A phenylalanine on one of the target's helices is the most distinctive residue of this site, and the starting binder gathers several side chains around its ring. The target is a Rap1a immunity protein domain-containing protein from Erythrobacteraceae, possibly a single domain of it, and the binder is an 86-residue minibinder.

Target sequence: MRIGVTALGCALLASGAQLAAGPSEEVNAEQFYTTARQVEKKGALALFDKRTKVMQAQIKDAALSARAANAAATDRGSPHFCVPDAARKKGLNVQQVLNMLGGLGQPLRQRSTLQAAWLEALKKSYPCR

Starting binder: QGGSFGLNILGLLGDEPDEEEVIAANMKQLEEAAEELKDDPEAMRKLTEMIREIEEDEDESENVKEIQKAEIERVKELIRELKAAQ

All structures and binding effects described here are computed rather than measured.

The phenylalanine is target F48. Together with A44, L45 and L47, it forms a nonpolar patch that meets the binder's first two helices. The binder's N-terminal loop covers a second surface, which includes target I59, R67, L92 and V94. Each candidate is made from, and judged against, the best binder so far, called the template.

The F5L/L7Y/A33Y/L37M substitutions greatly reduce predicted affinity. In the template, loop residue L7 rests on target V94 and helix 1 residue L37 on target A44, L45 and F48, while binder F5 and A33 only graze the surface. The candidate cannot be placed reliably, so its contacts cannot show which change is responsible.

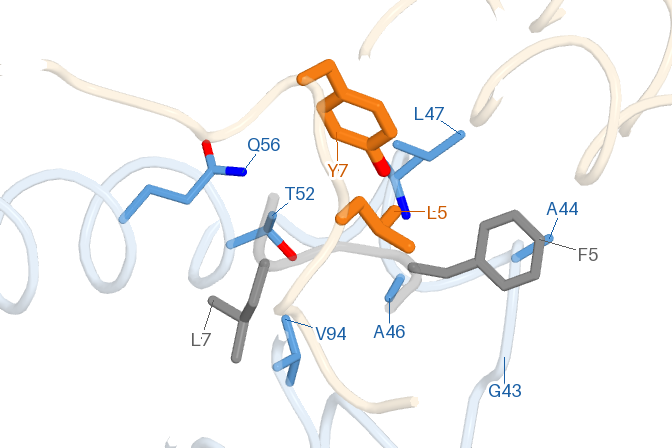
Binder changes L7Y and F5L are overlaid on the earlier pose near target A46, L47 and V94, with old side chains gray, new ones orange and target residues blue. In every panel, a dashed line is a polar contact in that particular model; the text follows the consensus of the predictions, so the two can differ.

Predicted binding under G6H/Q29N is improved. Binder G6 made a backbone hydrogen bond to target Q56, whereas histidine lies against target N93. In helix 1, the shorter N29 lets go of target L47. The pose shifts, bringing binder F5 onto that leucine and letting binder L7 and N8 hydrogen-bond to the backbone of target V94 and L92. This pairing may explain the gain, though neither change is tested alone. The candidate becomes the template.

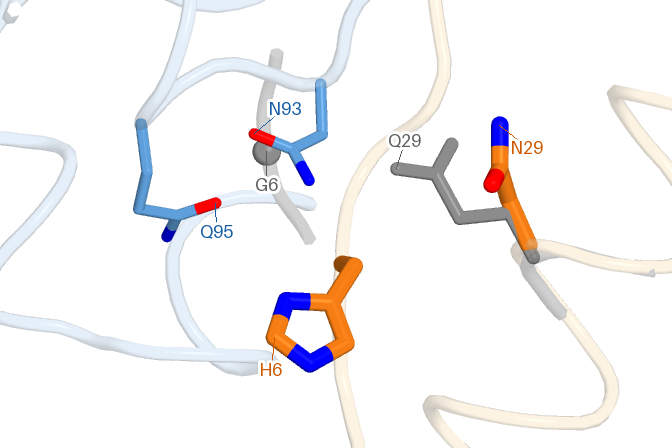
Binder changes G6H and Q29N are shown with target N93 and Q95.

The computed effect of G14R/E16Y/K46I/M50W on binding is a large reduction. In the loop, R14 keeps the backbone bond to target R67 and adds one to target K89, but Y16 gives up the salt bridge to R67. Both new helix 2 side chains still touch target F48. The pose shifts and binder L7 and N8 lose their new hydrogen bonds, plausibly part of the cost.

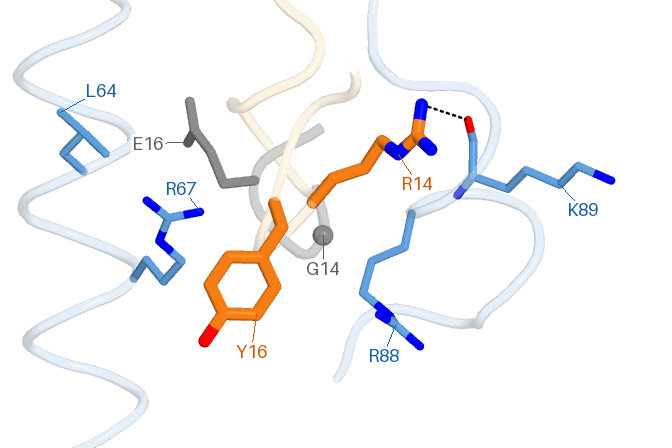
Binder changes G14R and E16Y are shown with target R67 and K89.

As modelled, I9K/G14R/E36K/L37V is a heavy loss for binding. The template's I9 lies against target K60, and its E36 and L37 hold the patch around target A44. No dependable pose emerges for the candidate. Placing a lysine beside target K60 could cause repulsion, but that is conjecture among four changes.

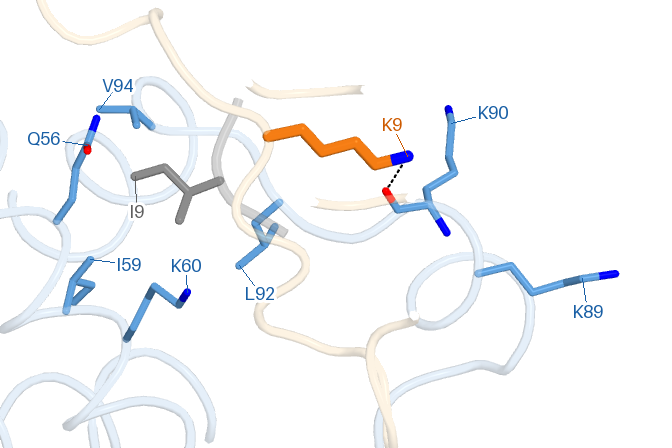
Binder change I9K is shown with target I59, K60 and L92.

The predicted binding verdict on G11V/D15E: worsened. Binder G11 brushed target A63, and valine finds no lasting partner. The longer E15 forms a salt bridge with target R88, but the loop shifts, parting binder I9 from target K60 and binder L12 from target I59. The added charge pair apparently does not repay the disturbed packing.

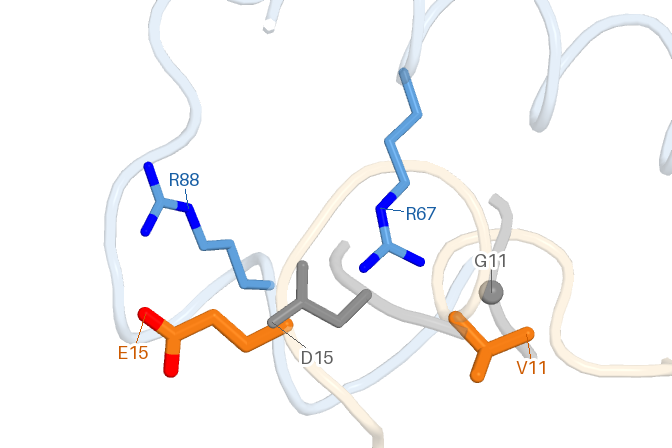
Binder changes G11V and D15E are shown with target R67 and R88.

The L12H/E36K substitutions sharply lower predicted affinity. Loop residue L12 nestled among target I59, K60 and L92, whereas the more polar histidine only skims target A63 and K90. In helix 1, lysine loses the hydrogen bond that glutamate made to the backbone of target A44. Both parts of the interface lose contacts, so either change could be responsible.

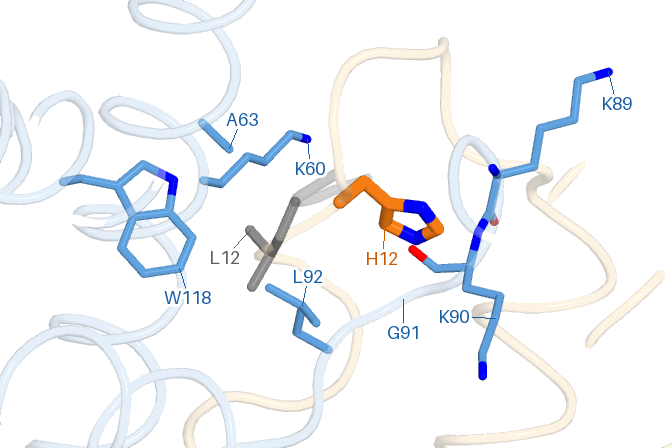
Binder change L12H is shown with target K60, A63, K90 and L92.

Modelled binding under N8M/V64E is improved. Methionine trades the asparagine's hydrogen bond for packing along target G91, L92 and N93, a loop surface that a flexible nonpolar chain may follow well. Binder position 64, in helix 3, has no stable contact before or after. The contacts thus point toward position 8 without proving it, and both changes enter the template.

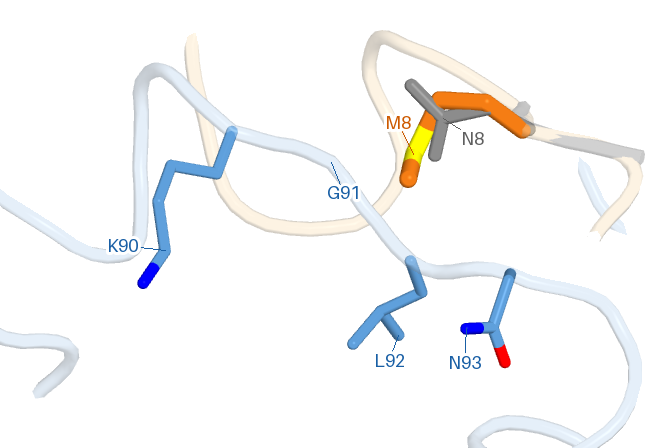
Binder change N8M is shown with target G91, L92 and N93.

The predicted effect of M8N/I51K on binding is a reduction. The restored asparagine hydrogen-bonds to the backbone of target K90 and L92 but gives up the methionine's packing. That fits a preference for packing here, although I51K, which has no target partner, could also unsettle the binder's helix 2.

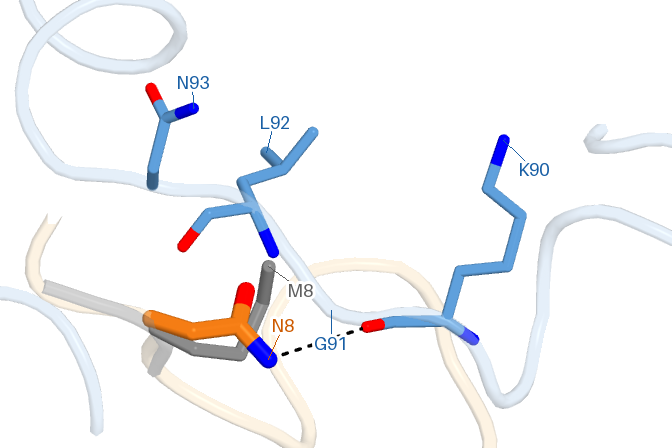
Binder change M8N is shown with target K90, G91 and L92.

By computation, F5Q/M8L/L13E/N29Q is a large loss for binding. Binder Q5 scarcely reaches target L47, where phenylalanine had packed, and L8 moves to target Q56, K60 and V94. Binder L13 lay among target V83, A87, L92 and Y126, whereas glutamate pairs with target R88 and N70. These contacts belong to a different pose, which makes individual effects hard to read.

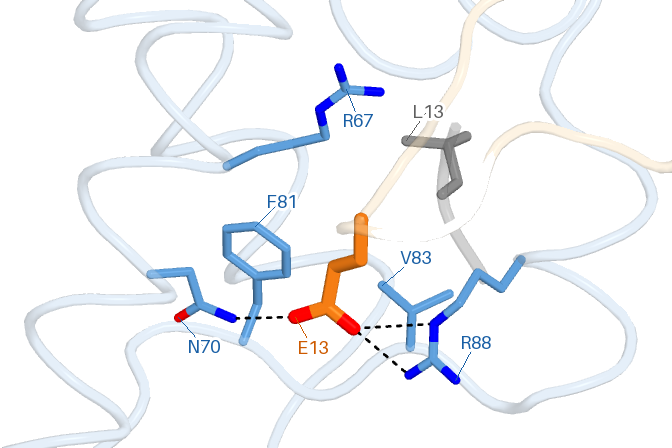
Binder change L13E is shown with target N70, F81, V83 and R88.

The modelled binding verdict on M44F/T48D: steady. Neither helix 2 position engages the target before or after, which probably explains the tolerance. A salt bridge appears between binder E64 and target K53 without evident benefit, and the template is kept.

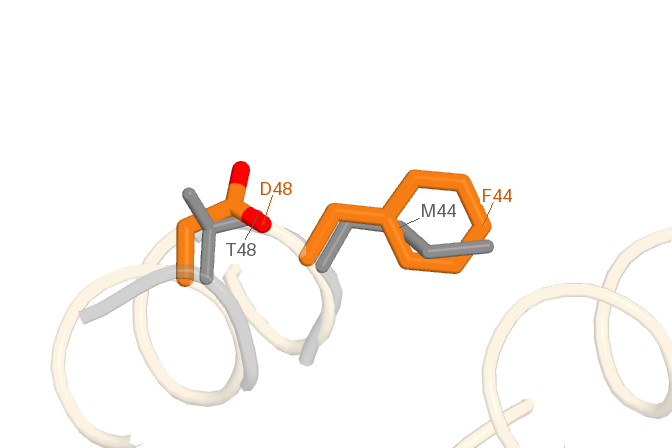
Binder changes M44F and T48D are shown, with no target residue close enough to draw.

The I9R/L47S substitutions greatly reduce expected affinity. Binder I9 paired its backbone with target L92, but arginine turns to target K90, and binder L7 loses its hold on target V94 as the pose shifts. In helix 2, serine keeps target F48 but loses target L45. Both changes replace a nonpolar side chain at the interface, and both may contribute.

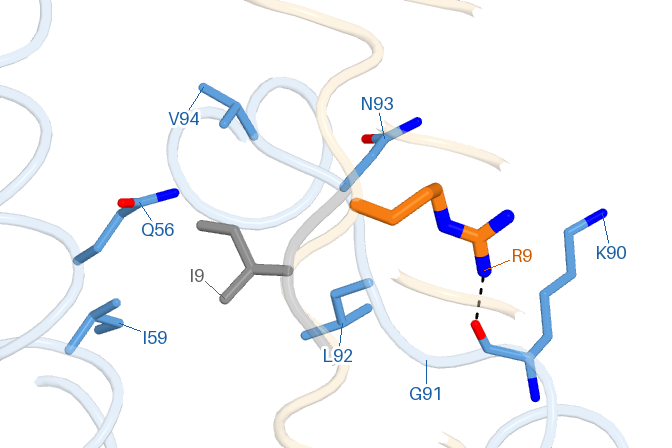
Binder change I9R is shown with target K90, L92 and V94.

Predicted binding under F5Y/L37A is severely impaired. Binder Y5 spreads over a wider surface, including target V39, E40 and T52, while A37 hardly reaches target L45 and no longer covers A44. The loop slips, so that binder H6 replaces L7 as the backbone partner of target V94. Broader contact at one residue need not mean a better interface.

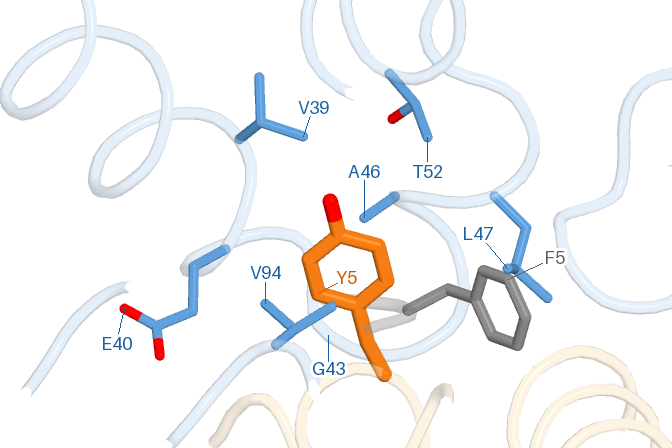
Binder change F5Y is shown with target V39, E40, L47 and V94.

The computed effect of S4K/M8Y/L10P/M44F on binding is an improvement. Binder Y8 rests on target G91, where the lack of a side chain can let a ring approach the backbone. P10, like the leucine before it, only brushes the target, and K4 and F44 stay clear. The contacts do not readily explain the gain, though proline may stiffen the loop in a useful shape. All four changes pass into the template.

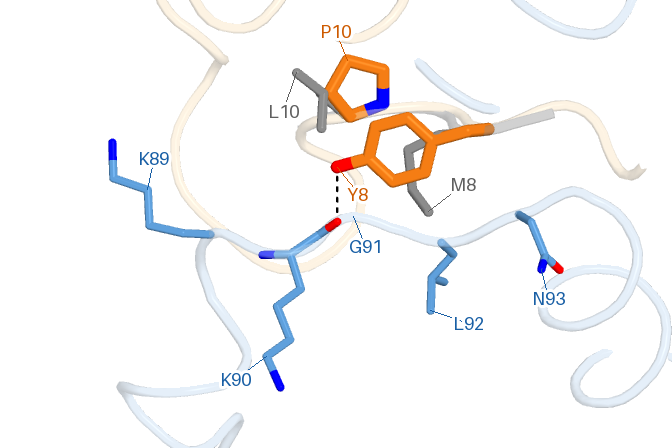
Binder changes M8Y and L10P are shown with target K90, G91 and L92.

As predicted, E64Q/Q68E is a loss for binding. In this template, helix 3 residue E64 forms a salt bridge with target K53. Neutral glutamine cannot replace it, and the new glutamate at 68 finds no partner. Net charge is unchanged, which suggests that the placement of the acid matters.

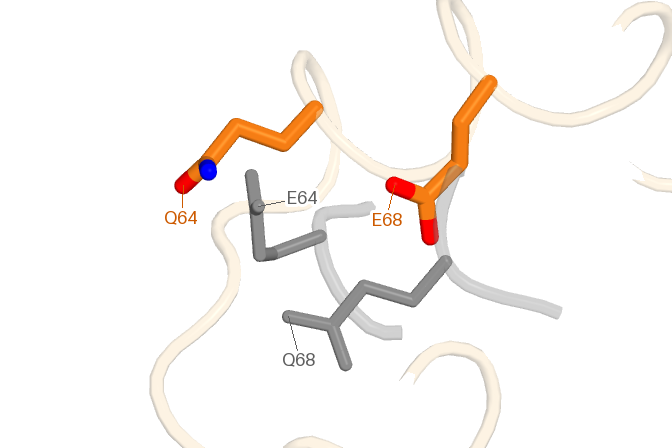
Binder changes E64Q and Q68E are shown, with no target residue close enough to draw.

The computed binding verdict on I9F/E36Y: much worsened. Binder F9 keeps the backbone pairing with target L92 and reaches target I59, V94 and V97, but leaves K60. Binder Y36 still touches target A44 without hydrogen-bonding to its backbone. The lost bond, the bulkier ring in the loop, or both may outweigh the added packing.

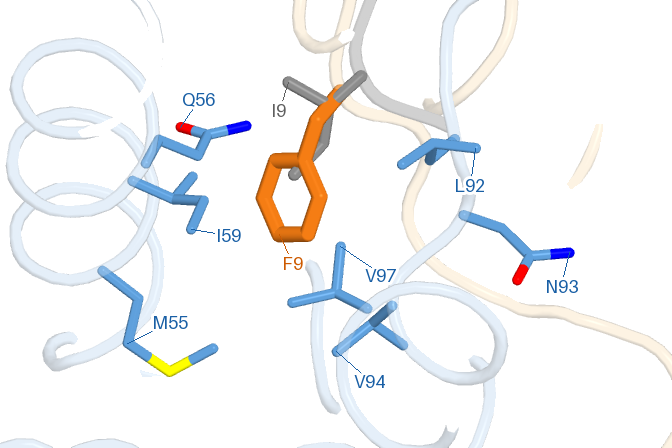
Binder change I9F is shown with target I59, L92, V94 and V97.

The Y8N/P10L/A24E/I51K substitutions strongly reduce predicted affinity. Binder N8 only skims target G91, where tyrosine had packed, and L10 remains peripheral. Helical positions 24 and 51 make no lasting target contact. Such modest differences do not account for so large a loss, which may reflect a looser loop or a less stable fold.

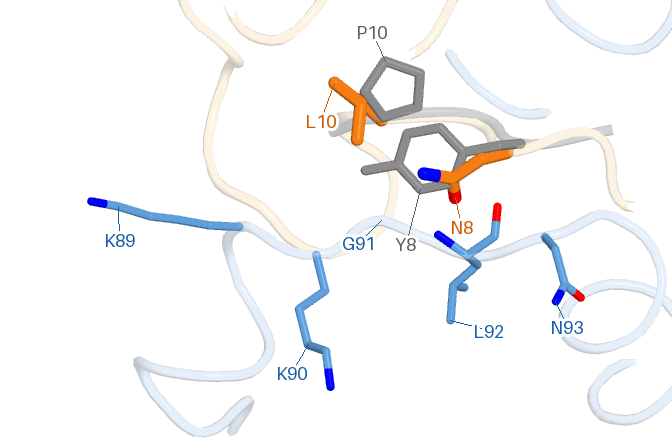
Binder changes Y8N and P10L are shown with target G91, L92 and N93.

Modelled binding under F5Y/V75W is impaired. Binder Y5 keeps the phenylalanine's partners, target G43, A44 and L47. In helix 3, tryptophan touches target L47 as well as the valine's partner F48, while binder N29 and L30 lose those same two residues. The large ring may be crowding helix 1 off the patch.

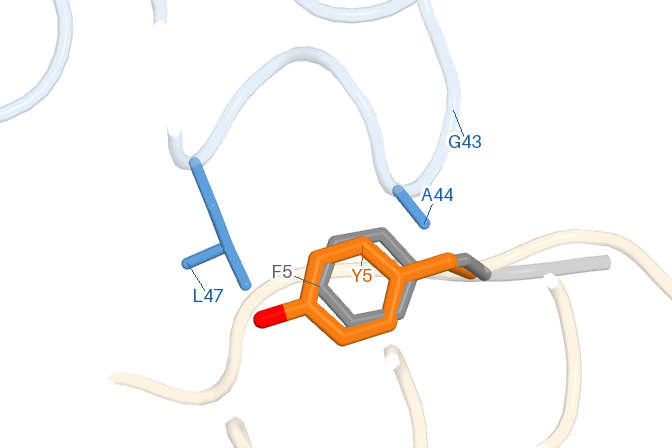
Binder change F5Y is shown with target G43, A44 and L47.

The predicted effect of L13N/D59S on binding is about neutral. Binder N13 retains the leucine's contacts with target L92 and Y126 and adds hydrogen bonds to Y126 and the backbone of target A87. In a later binder loop, S59 forfeits a salt bridge to target K50. The effects may cancel or may both be small, and the template stands.

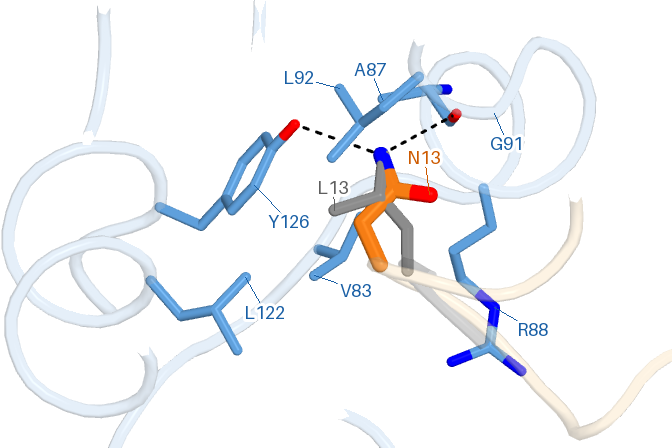
Binder change L13N is shown with target A87, L92 and Y126.

In the model, H6G/I9G is a loss for binding. Binder G6 exchanges packing on target N93 and Q95 for a backbone bond to Q56, and binder G9 leaves target K60. The backbone pairings with target L92 and V94 both disappear. Glycine can form such bonds, so the missing side chains probably helped to hold the loop in register.

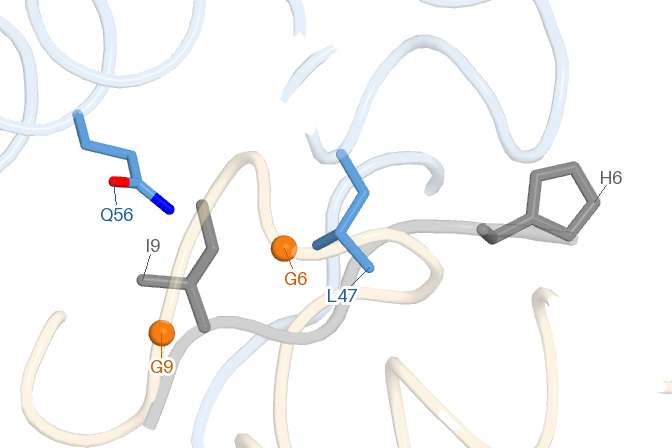
Binder changes H6G and I9G are shown with target L47 and Q56.

The best design is the template produced by S4K/M8Y/L10P/M44F. Relative to the start it carries S4K/G6H/N8Y/L10P/Q29N/M44F/V64E, and it is predicted to bind far better, with a confidently modelled interface.

Final binder: QGGKFHLYIPGLLGDEPDEEEVIAANMKNLEEAAEELKDDPEAFRKLTEMIREIEEDEDESENEKEIQKAEIERVKELIRELKAAQ

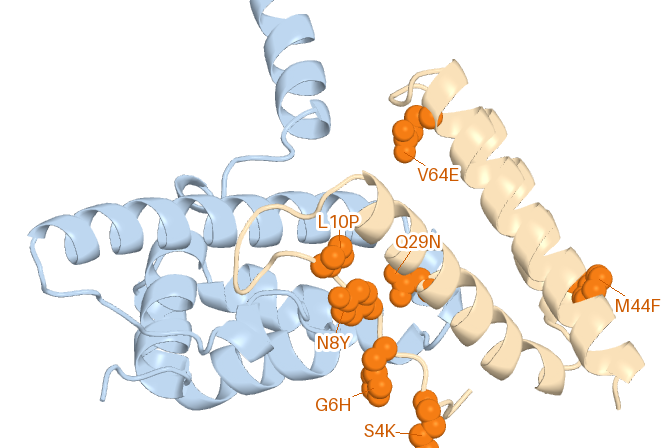
The final complex is shown with the target pale blue, the binder pale orange and side chains that differ from the start as orange spheres.

The predictions favor, first, a binder loop whose backbone pairs with the target's, L7 with target V94 and I9 with target L92. Around that pairing they favor phenylalanine at binder position 5, histidine at 6, a packing side chain such as tyrosine or methionine at 8, proline at 10 and leucine at 12. Position 13 appears to accept leucine or a hydrogen-bonding asparagine. Because the changes came in groups, each single preference is an inference.

Second, they favor nonpolar side chains of moderate size around target L45 and F48, supplied by binder L30, L37, L47, M50, I72 and V75, with binder E36 bonded to the backbone of target A44. Acids complete the interface, binder D57 and D59 facing target K50, and binder E60 and E64 facing target K53.

Candidates fare worse in the predictions when they put a positive charge, a ring or glycine at binder position 9, replace L12, E36 or L37, or add bulk at 50 or 75. Extra contacts are best not bought at the price of the loop's backbone pairing.